# Fitting a minibinder to a helical surface of NusA

A patch of nonpolar side chains bordered by lysines poses two chemical problems: a binder has to cover the hydrocarbon surface, and it has to accommodate the charges beside it. Such a patch was the site studied here, on the probable transcription termination protein NusA from Candidatus Altarchaeales. All structures and binding outcomes below were computed by a structure prediction model, not measured.

Target sequence: MSTIKWGADEIKNMTLFEILTGVSAMDCVSIDDAVGFLVDEKDMGMAIGKNGESINKVRDKLGKQVFLMQHSQDMQKFIMYALHPAYVRSVRISDTTKGKIASADISKEDYRKAVGESNKKIAIAKLFARRMFDIADIIIKADMSGMPHQRRDVSFRPDNVKRDDSFRKERSFDRRDRKDRDDRKFNR

Starting minibinder, 64 residues: SGLFDIFYAYSPFFSVEGLKDIFKYFFLTLKKEIKDNKGKNKRKFKRQYREAQKLFKKVMKEKQ

The binder's first helix and its flanking loops lay mainly against target W6, I11, T15 and I19. Its second helix ran along target K12, L16 and L20 and reached K57 and K61. Each variant was made from, and compared with, the best binder so far, called the working design.

## The lysine border and the surface around target I19

The first variant carried Y25D, in the second helix, where the tyrosine had rested against target K12. Predicted affinity rose, and this became the working design. The aspartate formed salt bridges with target K12 and K61, while F45 in the binder's third helix came into contact with target I19. A carboxylate probably suited the space between two lysines better than an aromatic ring did.

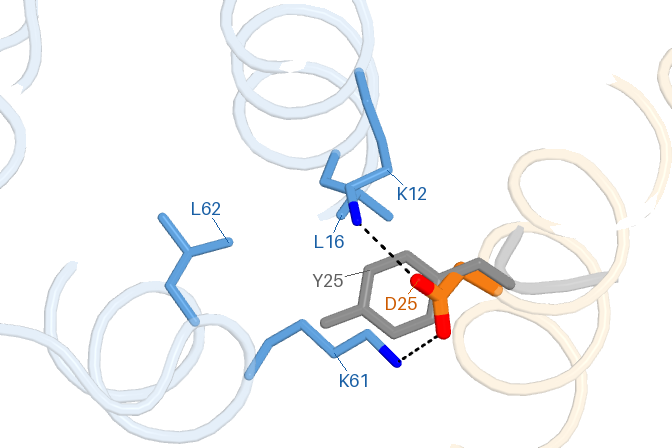
Y25D among target K12, L16, K61 and L62, with the old side chain in gray, the new one in orange and target residues in blue. Here and below, any dashes link polar atoms that lie close in one sampled model; the text goes by what most predictions agree on, which may be fewer bonds.

L3F changed a leucine in the binder's opening loop that lay against target E18 and I19. The variant was far inferior by the score. Phenylalanine reached the same two residues, but binder F45 lost its contact with I19. The larger ring may have disturbed how neighboring side chains gathered around that isoleucine.

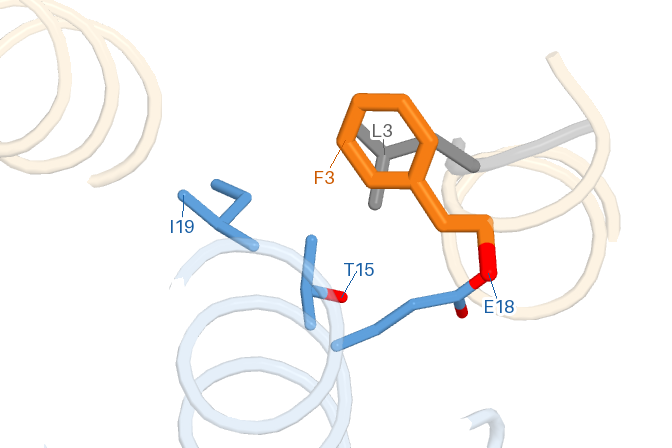
L3F beside target T15, E18 and I19.

Binder E33, in the second helix, touched target L20 and formed a salt bridge with target K57. With E33Y, predicted affinity fell steeply. Tyrosine still lay against both residues but could not form the salt bridge, and binder T29 and F45 lost contact with target L20 and I19, respectively. Covering the lysine was apparently no substitute for pairing with its charge.

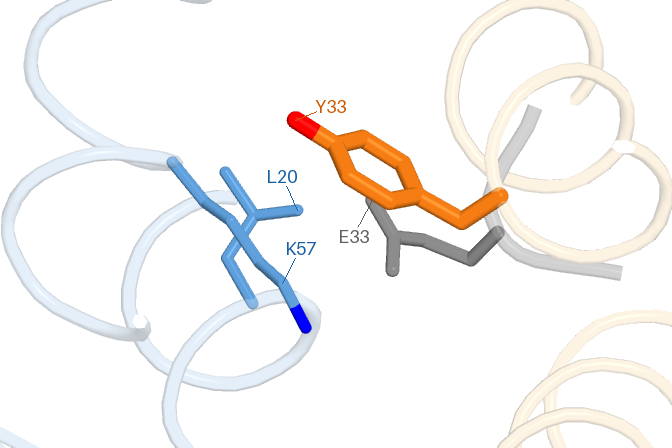
E33Y beside target L20 and K57.

E33D shortened the same glutamate, the partner of target L20 and K57, by one methylene group. By the score, it was far inferior to the working design. The aspartate only grazed target I19, L20 and K57, and the salt bridge was gone. Together with the tyrosine result, this suggested that position 33 needed both negative charge and enough length to deliver it.

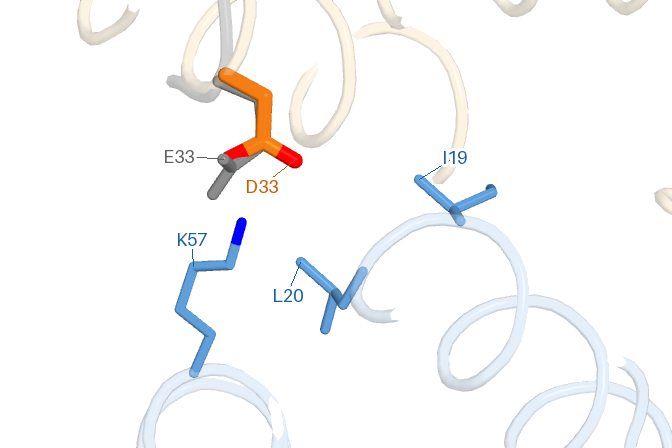
E33D with target I19, L20 and K57.

## Around target I11

F7R placed an arginine in the first helix, where phenylalanine had covered target I11. Predicted affinity fell sharply. The arginine found no stable partner and the binder shifted, so that its Y8 met I11 while its Y10 lost that contact. A charged group was probably hard to accommodate beside this nonpolar surface.

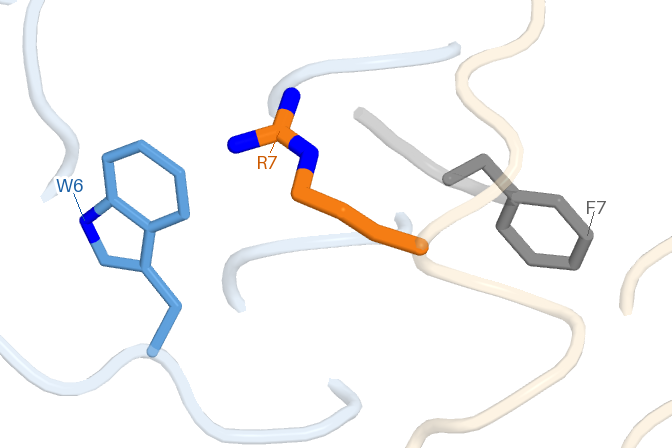
F7R near target W6, with the old binder superimposed on the new pose.

The next variant combined F7D with I22L, replacing side chains that touched target I11 and K12, respectively. It proved far inferior by the score, and the binder could not be placed on the target with confidence. A penalty for charge at position 7 would agree with the arginine result, but the two mutations could not be judged separately.

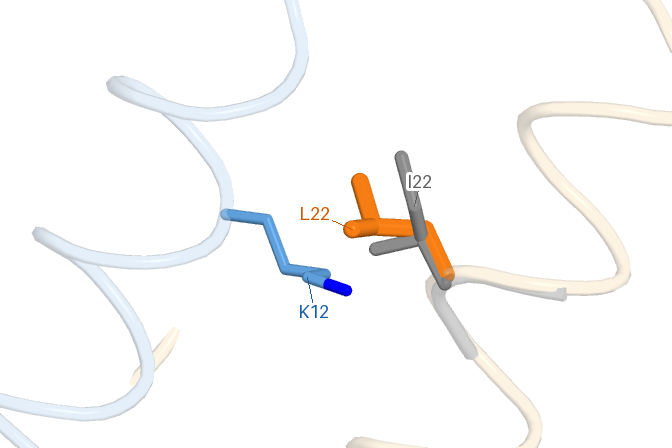
I22L near target K12, with the variant superimposed on the earlier design's pose.

Binder Y10 spanned target I4, W6 and I11 from the first helix. The mutation Y10V brought a large fall in predicted affinity. Valine kept only the contact with I11, suggesting that the reach and broad face of the aromatic ring were needed to engage the target loop carrying I4 and W6.

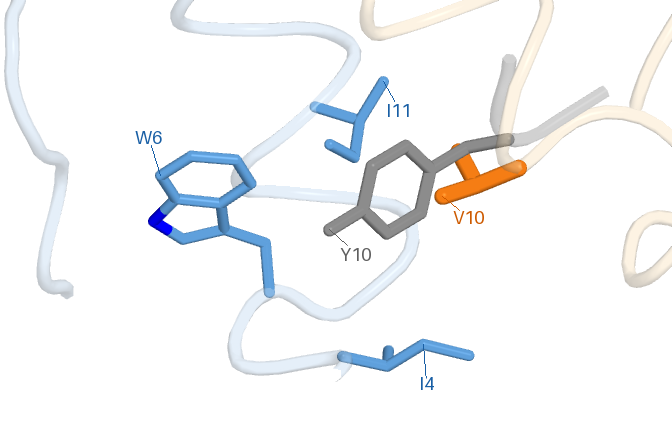
Y10V with target I4, W6 and I11.

F7G removed the side chain that lay on target I11 altogether. Predicted affinity was essentially unchanged, and the mutation was not carried forward. Glycine made only a glancing contact, but binder I6 now touched I11 and may have compensated. The ring at position 7 thus seemed dispensable, so the arginine result probably reflected what had been added more than what had been removed.

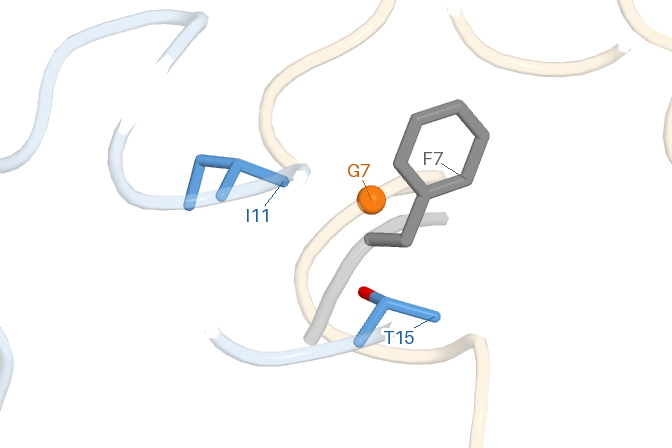
F7G beside target I11 and T15.

## Along the target helix from A8 to L20

L30I exchanged a second-helix leucine, in contact with target I19, for its isomer. The variant was about level by the score, and the working design kept leucine. Isoleucine still met I19, which gained a contact with binder F26 and lost the one with binder F45. Either branching pattern appeared able to supply the nonpolar surface needed here.

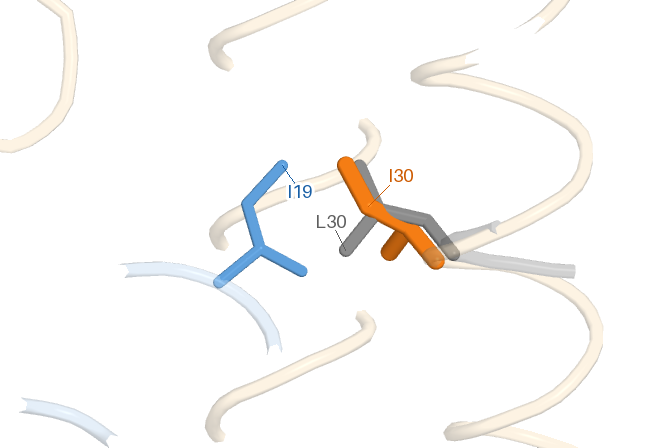
L30I against target I19.

L3K and T29Y were introduced together. The leucine had touched target E18 and I19, while the threonine had sat against target L16 and L20 and made a hydrogen bond to K61. Predicted affinity fell a long way, and no reliable binding arrangement emerged. Lysine may have been too polar beside I19, or tyrosine too bulky for the threonine's place, but this variant could not distinguish the two explanations.

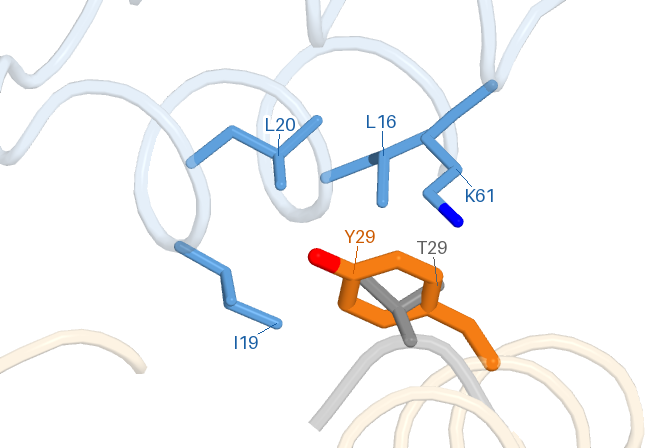
T29Y with target L16, I19, L20 and K61.

Another pair, F7L and L28E, changed the phenylalanine over target I11 and a second-helix leucine that had no lasting contact with the target. The variant was superior by the score, and both mutations entered the working design. L7 maintained the contact with I11, and E28 formed a salt bridge with target K61. Binder F14 also reached target G7, and binder D25 settled against target K12. The added charge pair was a plausible source of the gain, although neither mutation was tested alone.

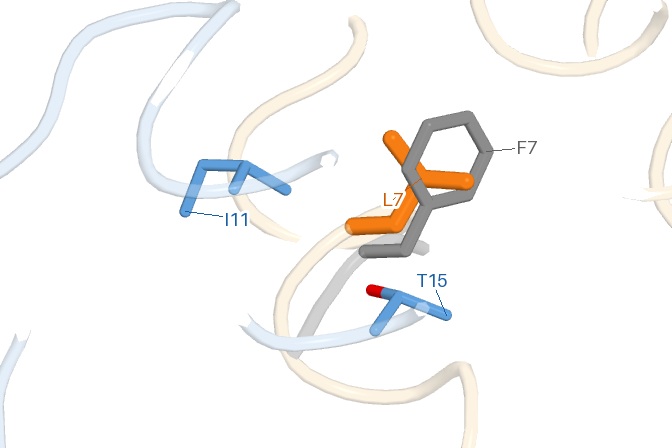
F7L beside target I11 and T15.

I22W enlarged a second-helix residue that sat against target A8 and K12. Predicted affinity fell markedly. Tryptophan kept both contacts and added target I11, but binder E28 lost its salt bridge with target K61, and binder D25 no longer lay against that lysine. The bulky indole may have nudged the helix, gaining local contact at the expense of interactions farther along it.

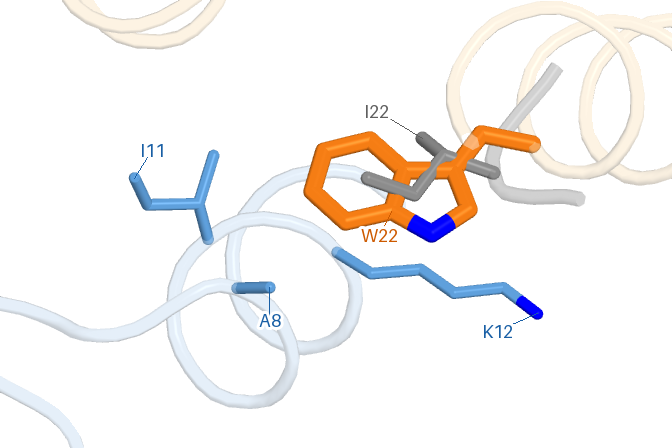
I22W with target A8, I11 and K12.

L30Q put an amide in place of the leucine resting on target I19. This variant was far inferior by the score, and its position on the target was too uncertain for contacts to be assigned. Since isoleucine had been tolerated and glutamine is of similar size, polarity was the likely problem.

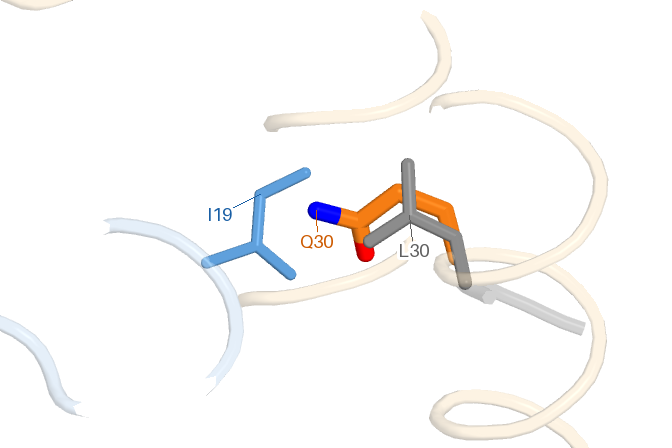
L30Q near target I19.

In the working design, binder L3 now touched target T15 as well as E18 and I19. Predicted affinity fell with L3I. Isoleucine retained E18 and I19 but lost T15, and binder E33 lay less closely against target K57. As phenylalanine had also done poorly here, the position seemed to favor the particular shape of leucine over nonpolar character alone.

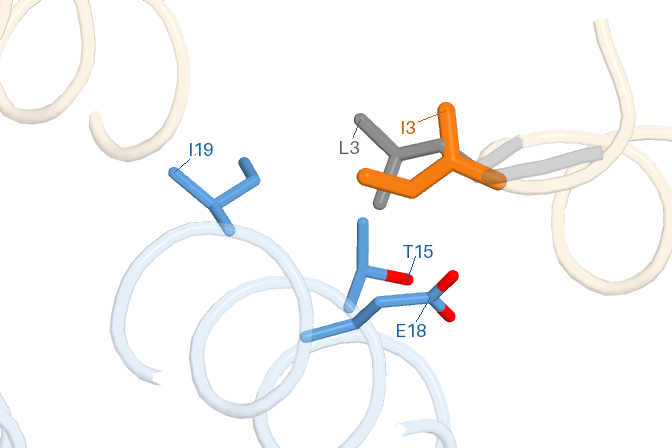
L3I beside target T15, E18 and I19.

F45V shortened the side chain that reached from the third helix to target I19. The score placed it far below the working design. Valine made no consistent target contact, binder F14 left target G7, and binder E33 fitted less closely against target K57. The ring probably helped to enclose I19, and it may also have supported the binder's own fold.

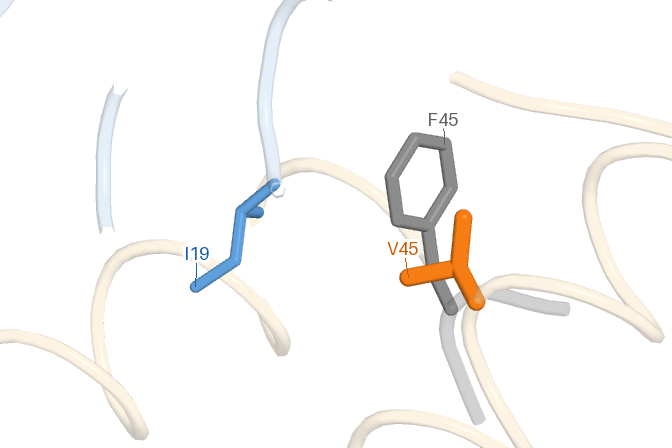
F45V near target I19.

## Around target K12

Binder F26 lay across target K12, T15 and L16 from the second helix. With F26V, predicted affinity rose, and the variant became the working design. Valine only brushed target T15, L16 and I19, so its own contacts did not explain the gain. Elsewhere, binder D21 formed a salt bridge with K12, while binder E33 lost some contact with target K57 but kept its salt bridge. Removing the ring may have let K12 settle among the binder's acidic residues.

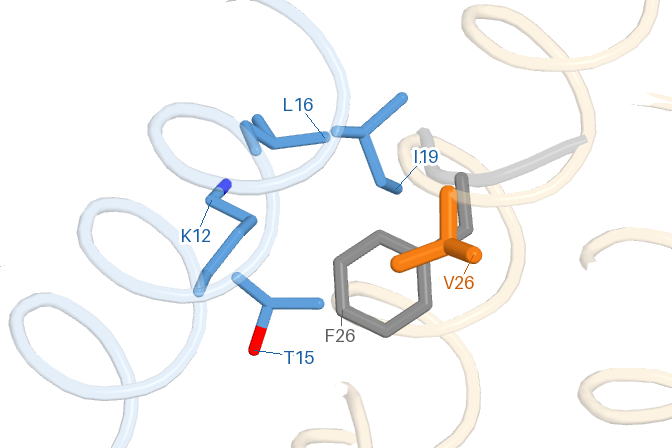
F26V with target K12, T15, L16 and I19.

D21E lengthened the aspartate that paired with target K12. Predicted affinity held roughly steady, and the working design kept D21. The glutamate had no persistent target contact, which suggested that this salt bridge contributed little, perhaps because binder D25 already paired with K12. It also cast doubt on that bridge as the explanation for the F26V result.

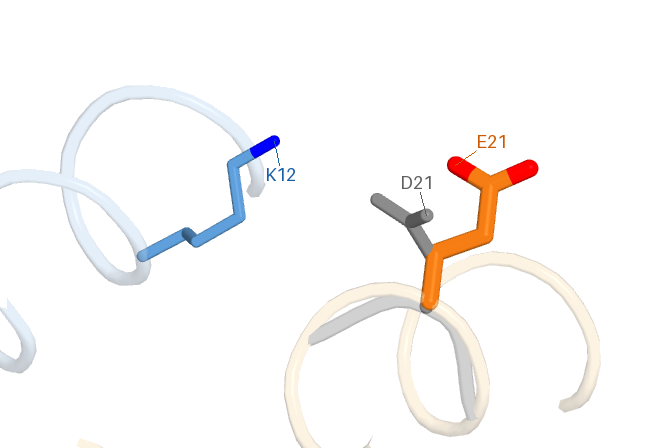
D21E near target K12.

## The whole interface

The best design overall carried F7L, Y25D, F26V and L28E. It was far superior to the starting binder by the score, and its interface was predicted with confidence.

Final sequence: SGLFDILYAYSPFFSVEGLKDIFKDVFETLKKEIKDNKGKNKRKFKRQYREAQKLFKKVMKEKQ

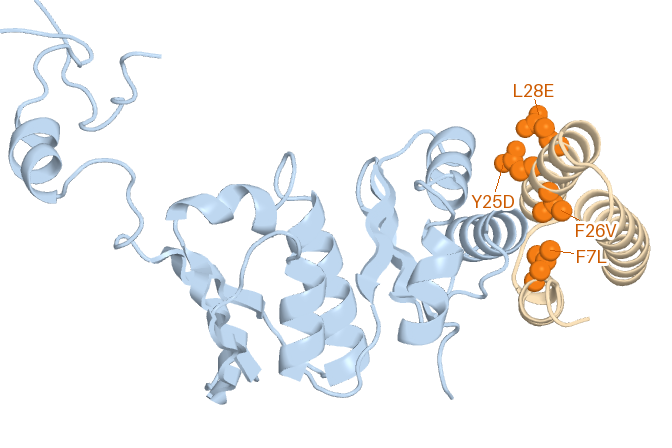
The final complex, with the target in pale blue, the binder in pale orange and the side chains that differ from the start as orange spheres.

The predictions favored a binder with a nonpolar center and an acidic edge. In the center, they preferred an aromatic residue at position 10 to span target I4, W6 and I11. Around target I19, they favored leucine at position 3, leucine or isoleucine at 30 and phenylalanine at 45. Along the edge, binder D25 paired with target K12 and K61, E28 added a second partner for K61, and position 33 needed the length and charge of glutamate to pair with target K57.

More bulk was not generally rewarded: position 7 did without its ring, valine was preferred to phenylalanine at 26, and isoleucine to tryptophan at 22. The predictions argued against charge next to target I11, a polar side chain against target I19, and shortening the binder residues at 10, 33 and 45 that had to reach their partners.